Sequence variants of an antibody Fv designed against a Chloroflexota ester cyclase

The target was an ester cyclase from Chloroflexota.

Target sequence: MSESMTRFMTDLLEAWNTHDVERVVTFYAPEYEGVDVAQASPQYGPQGIRQMVTWYWRAFPDLHFSGDEIIVDGNRVVLIWTAHGTHQGVLMKIPPTGRPVNVRGVSRLTMKGGKIANALYIWDVAGLLRAIGLLPELVA

Starting Fv sequence: VH: QITLKESGPTLVKPTQTLTLTCTVSGFSLTRYNVHWIRQPPGKALEWLGVISDRGSTDYNAAFMSRLTITKDNSKNQVVLTMNNMDPVDTATYYCARFSIEERALYYWGQGTLVTVSS VL: DIQMTQSPSSLSASVGDRVTITCKASQDIEDFVAWYQQKPGKAPKLLIYDADDRATGVPDRFSGSGYGTDFTFTISSLQPEDIATYFCQQFFFFPFTFGQGTKLEIK

Structure prediction before any mutation:
Amino acid sequence: MSESMTRFMTDLLEAWNTHDVERVVTFYAPEYEGVDVAQASPQYGPQGIRQMVTWYWRAFPDLHFSGDEIIVDGNRVVLIWTAHGTHQGVLMKIPPTGRPVNVRGVSRLTMKGGKIANALYIWDVAGLLRAIGLLPELVA
Amino acid sequence: QITLKESGPTLVKPTQTLTLTCTVSGFSLTRYNVHWIRQPPGKALEWLGVISDRGSTDYNAAFMSRLTITKDNSKNQVVLTMNNMDPVDTATYYCARFSIEERALYYWGQGTLVTVSS
Amino acid sequence: DIQMTQSPSSLSASVGDRVTITCKASQDIEDFVAWYQQKPGKAPKLLIYDADDRATGVPDRFSGSGYGTDFTFTISSLQPEDIATYFCQQFFFFPFTFGQGTKLEIK
Repeated sequence: MSESMTRFMTDLLEAWNTHDVERVVTFYAPEYEGVDVAQASPQYGPQGIRQMVTWYWRAFPDLHFSGDEIIVDGNRVVLIWTAHGTHQGVLMKIPPTGRPVNVRGVSRLTMKGGKIANALYIWDVAGLLRAIGLLPELVA
Repeated sequence: QITLKESGPTLVKPTQTLTLTCTVSGFSLTRYNVHWIRQPPGKALEWLGVISDRGSTDYNAAFMSRLTITKDNSKNQVVLTMNNMDPVDTATYYCARFSIEERALYYWGQGTLVTVSS
Repeated sequence: DIQMTQSPSSLSASVGDRVTITCKASQDIEDFVAWYQQKPGKAPKLLIYDADDRATGVPDRFSGSGYGTDFTFTISSLQPEDIATYFCQQFFFFPFTFGQGTKLEIK
């Protein structure tokens, strides 16, 4: 179970790194609901995922995820990831800055019928805003 | 007041390296990005690249193999270096900065014409 | 790269005329378009940003509109000092790209 789930998560990350939206949406259930802490509203179904990835891939055309850790507990999967990219397109209302970003995040996924039914994405939004120059660096 | 001013040679021979300096005043290079744009005579503006307040760069792929943008924050200078100049590179070269309020290239230098010929 | 195709390439009009210049993006860029005025020997001057917002100090006769791929720049009543070349620019995605310009003359 956890070995097959690890393979599923590895395949999911690989799909995200291809920037092929149609491949990515195949991992998500028709009834999918996802919450991204950076977004005002949840994402619904494969169409919601299509909108989300288009939004981030537009801003970071070279966006790449590495999987740092996978934790499996029944039908719940927690993925700890690192994302790299270059700010080359509009993010929200912010024009491209050309700055590199390197941020960490966590995806907690709930599986149903071999597909992702729910997700909570918690990630370093402040780190991204600092990287693109909207927040000052925190120094100790 | 906010100003940008380009300086450097006005005549360069083919194959030579162009070095232009953008001297800024009225703002800190540690807080604002600076863009380089050129305009061949009678033609459209071409964006060359940007150097961020942190010193990272992003270049137009068409020029990336021969373009370098650097800066010296303490001297208020941004430097454009372009190798292997060709007569088609004859243009007026501008440095420019975004305005926070307009979120667009609001502040421009006066530009400097660089002619590439034998 | 996003191409910005501007028309017409040149335009001759009388003082008081309404002047319209169009710009078409090769892909959807929402409202991330700017319009510039450039007089001979001078740097571009920002007139319009976000497709329809006037920059500080720009007279009311200058306006813009559009969303997606099709954008329009209008001078409602042409003045003698408006002789210039006008450019659109997208700032949606690097590299920033500019229209080829419209040279405006007064007859």

All structures were computer models, and effects on binding were predicted by scoring their interfaces rather than measured.

Variant 1 changed S to M at position H:56 in CDR-H2 and ranked lower than the parent sequence, meaning the best design so far. (H: and L: mark the heavy and light chains, target residues have no prefix, and each chain is numbered sequentially.) The serine had only grazed G98, R99 and P100. The variant could not be placed reliably on the target, so crowding by the longer methionine was only a possibility. Serine was kept.

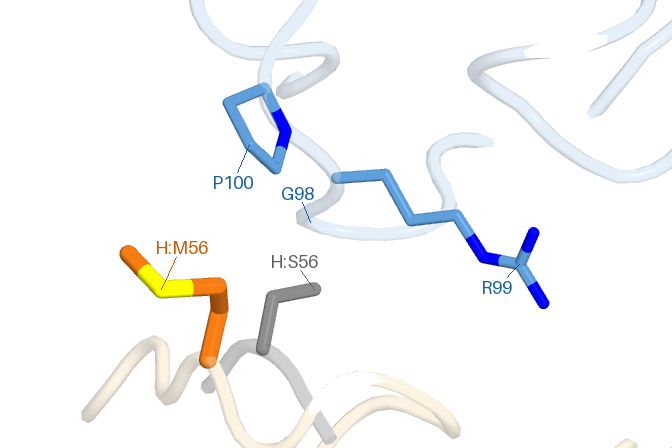
S to M at position H:56 beside G98, R99 and P100, with the old side chain gray, the new one orange and target residues blue. Throughout, dashed lines are the polar contacts of just the one model drawn; the discussion ignores those that don't recur across predictions.

Variant 2, F to E at position L:32 in CDR-L1, weakened the modelled interaction and was dropped. The ring had rested against V90 and K93 in a target loop. Glutamate might in principle pair with the lysine, but no dependable model emerged, and the loss of nonpolar surface probably mattered more.

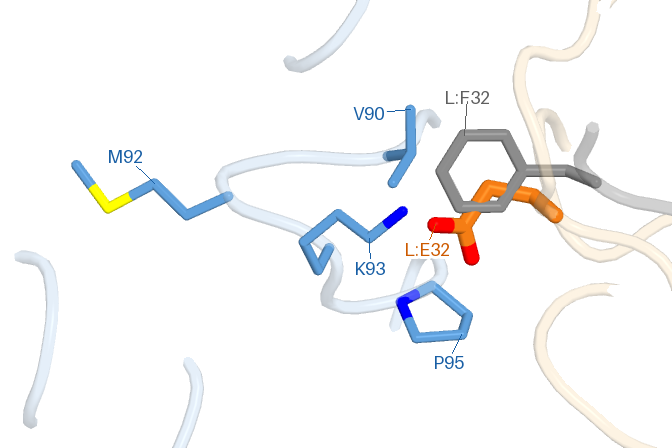
F to E at position L:32, with target V90, M92, K93 and P95.

In variant 3, F to Y at position L:94 in CDR-L3 had a negative predicted effect, so phenylalanine stayed. L:F94 had lain against P96, T97 and G98 and formed a main-chain hydrogen bond with Q88. The added hydroxyl may have been hard to accommodate there, although its placement was uncertain.

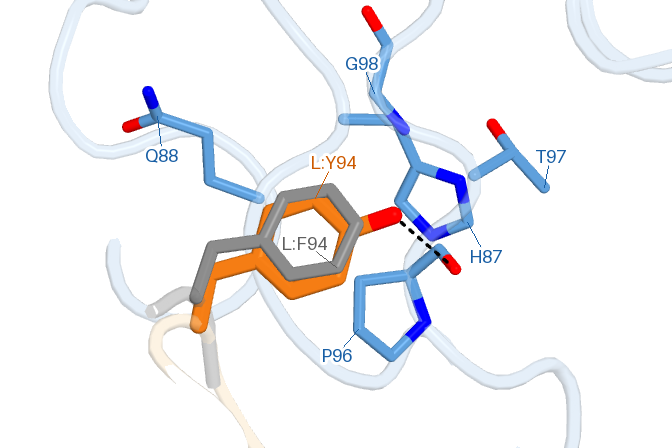
F to Y at position L:94, with target Q88, P96, T97 and G98.

Variant 4 combined S to V at position H:56, D to K at position H:58 and F to M at position L:93. It was inferior by the score and was set aside. In the parent sequence, H:S56 made only glancing contacts, H:D58 hydrogen-bonded to Q88 and touched G98, and L:F93 covered P61, Q88 and G89. With simultaneous edits and no trustworthy structure, the loss could not be assigned to any one of them.

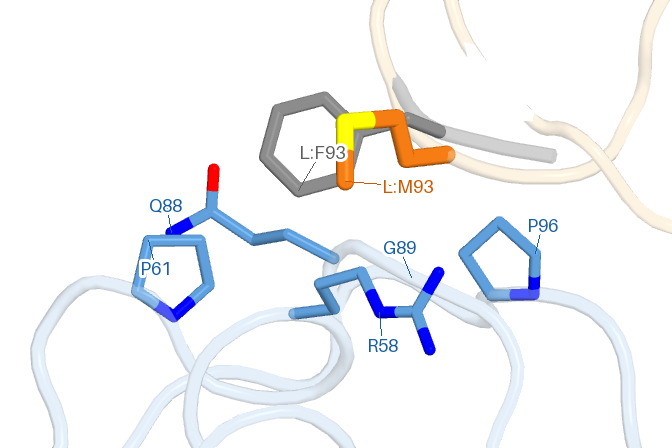
F to M at position L:93, with target P61, Q88 and G89.

With E to A at position L:30 in CDR-L1, variant 5 ranked lower and was not retained. The glutamate had formed a salt bridge with R58 on a target helix. The new binding geometry was unresolved, but alanine cannot form such a charge pair, which offered the simplest explanation.

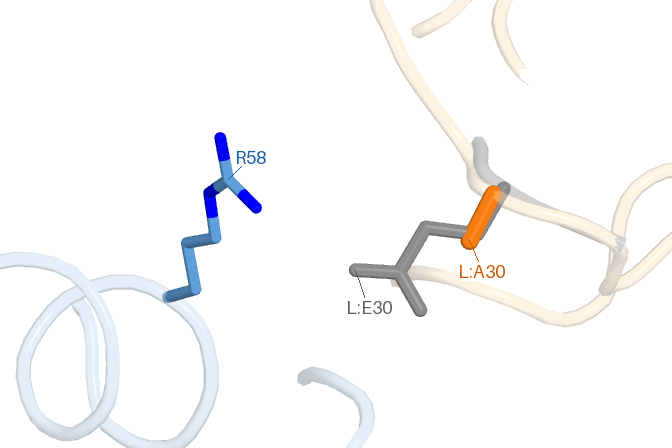
E to A at position L:30, with target R58.

Variant 6 changed F to Y at position L:96 in CDR-L3, and the modelled interaction became weaker. The phenylalanine, which was kept, packed against target P96. A hydroxyl may have been unwelcome at this nonpolar contact, though the model was too uncertain to show it.

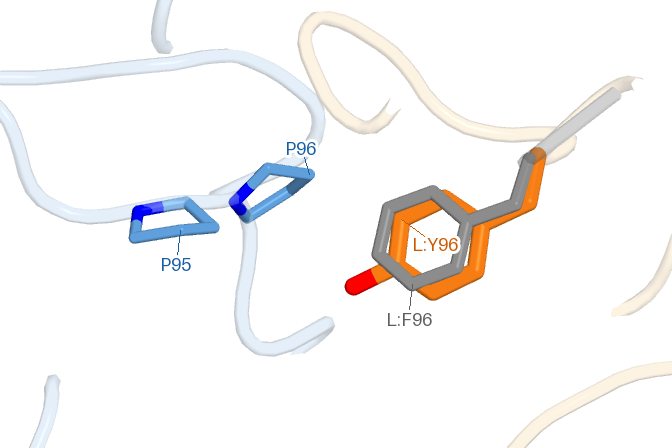
F to Y at position L:96, with target P95 and P96.

For variant 7, D to Y at position H:53 in CDR-H2, the predicted effect was negative and the parent sequence stood. The aspartate had been salt-bridged to R99. No reliable arrangement was found with tyrosine, which presumably suffered from being both neutral and bulky.

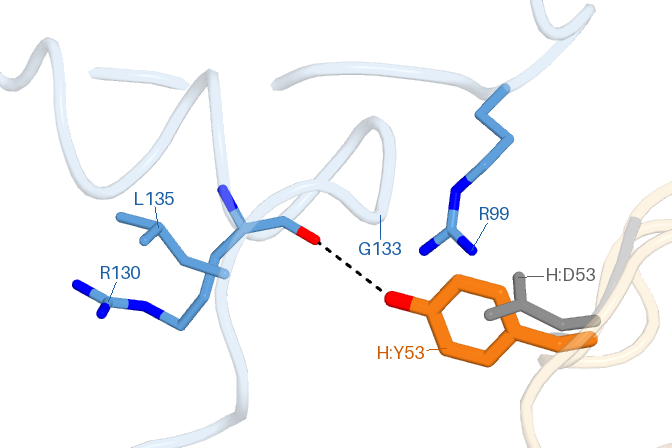
D to Y at position H:53, with target R99, R130, G133 and L135.

Variant 8 carried D to W at position H:53, R to Q at position H:103 and F to W at position L:32. It ranked far lower and was discarded. The edits removed the acid paired with R99, replaced a CDR-H3 arginine that brushed K93 and P95, and enlarged the ring lying on V90 and K93. Lost charge and added bulk could both have contributed, but the new contacts could not be established.

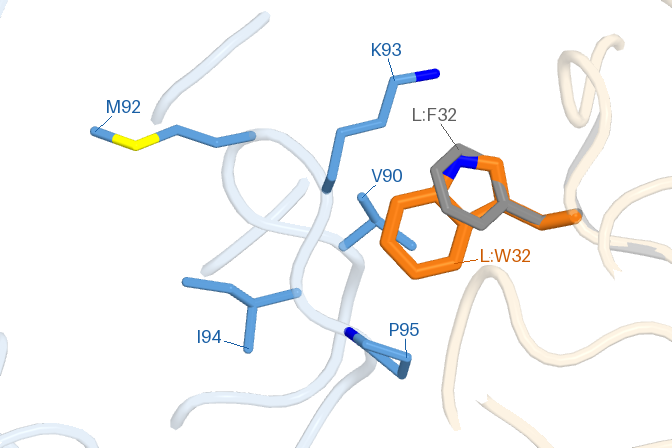
F to W at position L:32, laid onto the pose of the parent sequence, with target V90, K93 and P95.

Variant 9 combined S to T at position H:52, D to T at position H:58 and Y to A at position H:106. It was superior by the score and became the parent sequence. H:T52 packed against R99, as the serine had. H:T58 gave up the hydrogen bond to Q88 and only skimmed T86 and G98, while position H:106 in CDR-H3 had no consistent target contact before or after. H:R54 also stopped packing against E137. These contacts did not explain the gain, and this comparison alone could not credit a single edit.

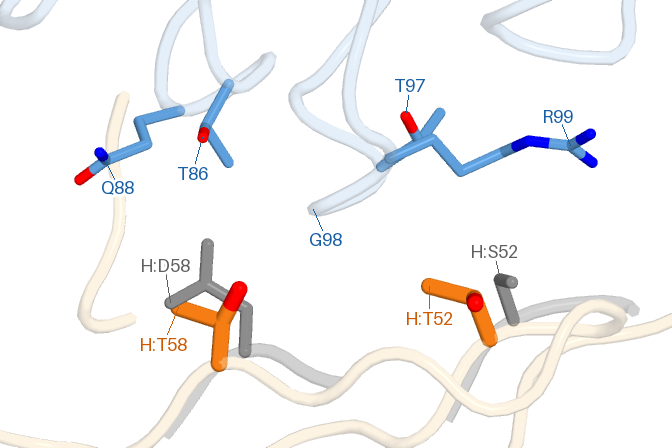
D to T at position H:58 and S to T at position H:52, with target T86, Q88, G98 and R99.

Variant 10, D to E at position H:53, left the modelled interaction about the same and was not adopted. Glutamate preserved the salt bridge with R99 and added some packing against it. Taken with the aromatic replacements, this suggested that negative charge mattered more here than the exact length of the acid.

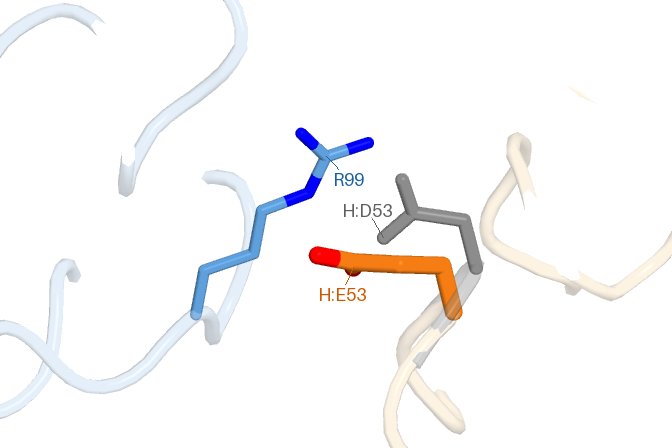
D to E at position H:53, with target R99.

In variant 11, D to E at position L:31 in CDR-L1 strengthened the modelled interaction and was carried forward. The aspartate had been salt-bridged to K93 in the starting design but scarcely reached it in the current parent sequence. Glutamate formed that bridge, probably because its extra methylene brought the carboxylate within range.

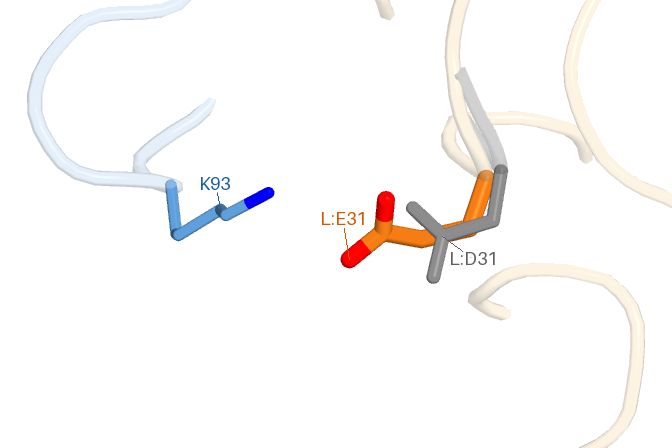
D to E at position L:31, with target K93.

Variant 12 changed T to F at position H:52, with a strongly negative predicted effect, and threonine remained. The small side chain had sat directly against R99. A phenyl ring probably could not fit in that space, although no credible complex was obtained to confirm a clash.

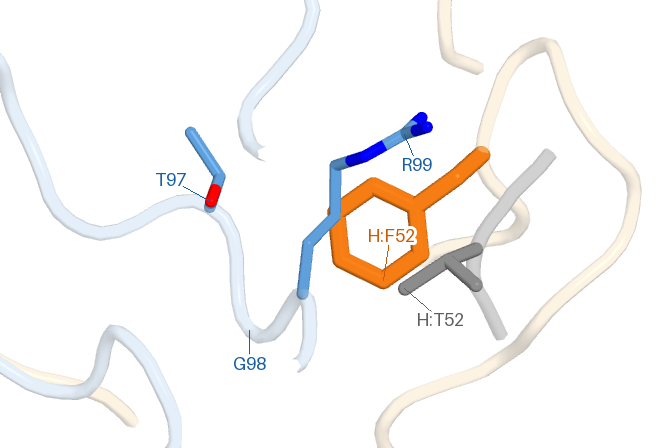
T to F at position H:52, with target T97, G98 and R99.

Variant 13 brought together N to S at position H:33, E to L at position L:30 and F to V at position L:32. It ranked lower, and none of its edits was kept. H:S33 lost the asparagine's hydrogen bond to the T97 backbone. L:L30 merely brushed R58, whereas the glutamate had by then bridged both R58 and K93. L:V32 still packed against V90 but no longer against K93. Any of these losses could have contributed, and new packing between H:R103 and I94 apparently did not offset them.

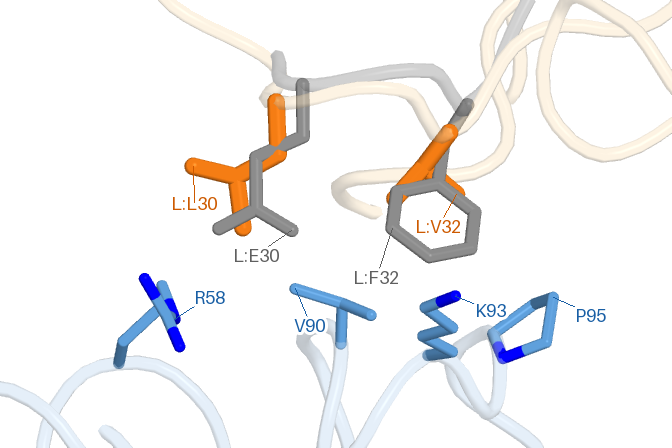
F to V at position L:32 and E to L at position L:30, with target R58, V90 and K93.

Variant 14, F to D at position L:32, was inferior by the score and was rejected. Where the ring had covered V90 and K93, aspartate made only marginal contact with V90 and no salt bridge with the lysine. As with glutamate earlier, the result suggested that this site called for nonpolar surface despite the positive charge nearby.

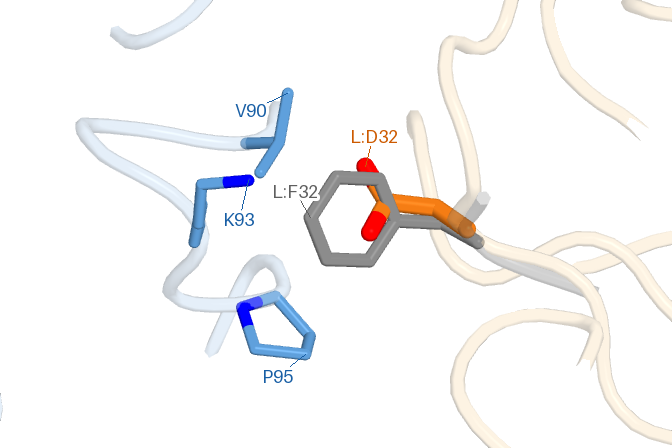
F to D at position L:32, with target V90, K93 and P95.

Variant 15 changed T to S at position H:52, and the modelled interaction got weaker, so threonine was retained. Threonine had packed against R99, whereas serine in this background only grazed G98 and R99. This reversal isolated one edit of variant 9 and implied that the extra methyl group was useful, filling a space apparently too small for phenylalanine.

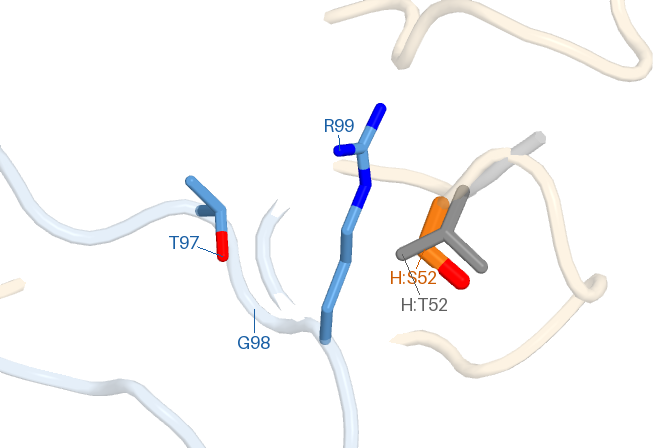
T to S at position H:52, with target T97, G98 and R99.

In variant 16, N to V at position H:33 in CDR-H1 had a positive predicted effect and entered the parent sequence. A hydrogen bond to the T97 backbone was exchanged for packing against R99. Valine may have suited the aliphatic part of the arginine while being less costly to bury than an amide. The serine in variant 13 had lost the same bond without gaining such packing.

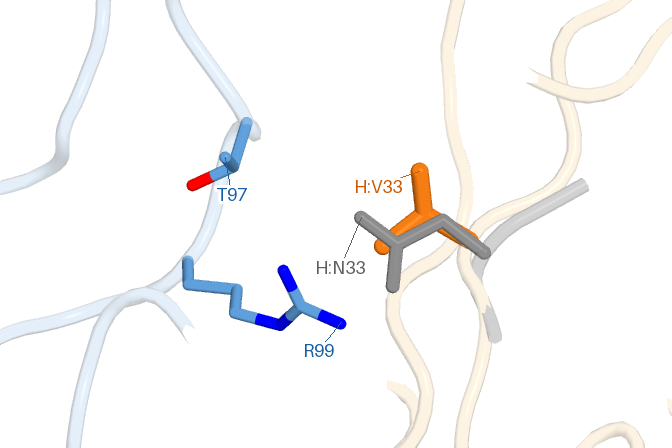
N to V at position H:33, with target T97 and R99.

With L to F at position H:105 in CDR-H3, variant 17 ranked higher and was adopted. Neither side chain made persistent contact with the target. Elsewhere, H:I100 gained packing against I94 and L134, while H:V33 lost its packing against R99. The benefit was therefore probably indirect, perhaps through a shift in how CDR-H3 was held.

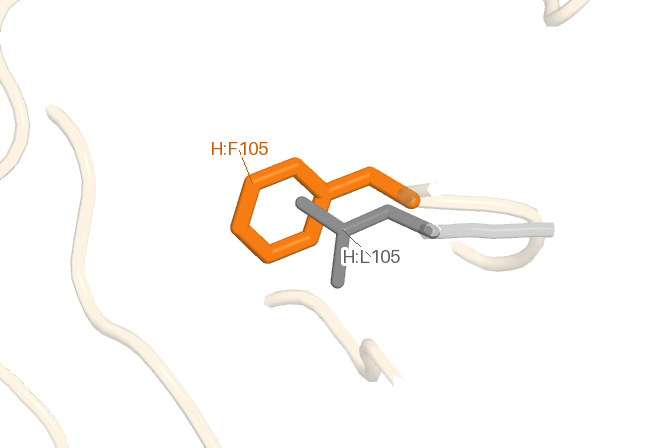
L to F at position H:105, with no target residue close enough to be drawn.

Variant 17 was the best design overall and ranked far higher than the start, with a confidently predicted interface. It carried the new residues H:V33, H:T52, H:T58, H:F105, H:A106 and L:E31.

Final Fv sequence: VH: QITLKESGPTLVKPTQTLTLTCTVSGFSLTRYVVHWIRQPPGKALEWLGVITDRGSTTYNAAFMSRLTITKDNSKNQVVLTMNNMDPVDTATYYCARFSIEERAFAYWGQGTLVTVSS VL: DIQMTQSPSSLSASVGDRVTITCKASQDIEEFVAWYQQKPGKAPKLLIYDADDRATGVPDRFSGSGYGTDFTFTISSLQPEDIATYFCQQFFFFPFTFGQGTKLEIK

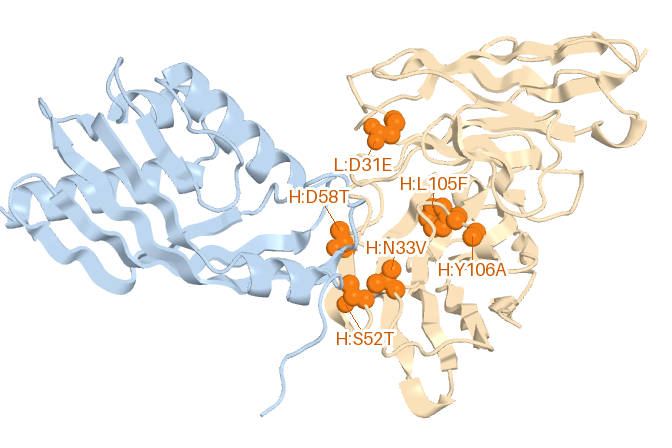
The whole final complex, with the target pale blue, the Fv pale orange and side chains that differ from the start as orange spheres.

Overall, the predictions favored a binder that covered the target segment from Q88 to P100 with nonpolar side chains. L:F32 lay on V90 and K93, and L:F91, L:F92, L:F93, L:F94 and L:F96 formed a broad aromatic surface, with main-chain hydrogen bonds from L:F92 to V90 and from L:F94 to Q88. H:F98, H:I100 and H:R103 gathered around P95, and phenylalanine was preferred to leucine at H:105, away from direct contact.

The predictions also favored acids facing the target's basic residues: glutamate at L:30 for R58 and K93, glutamate rather than aspartate at L:31 for K93, and either acid at H:53 for R99. Near T97 and R99 they preferred compact, branched side chains, namely threonine at H:52 and valine at H:33. They disfavored removing the charge at L:30 or H:53, placing an acid at L:32, adding a ring hydroxyl at L:94 or L:96, and introducing bulk such as phenylalanine at H:52 or methionine at H:56.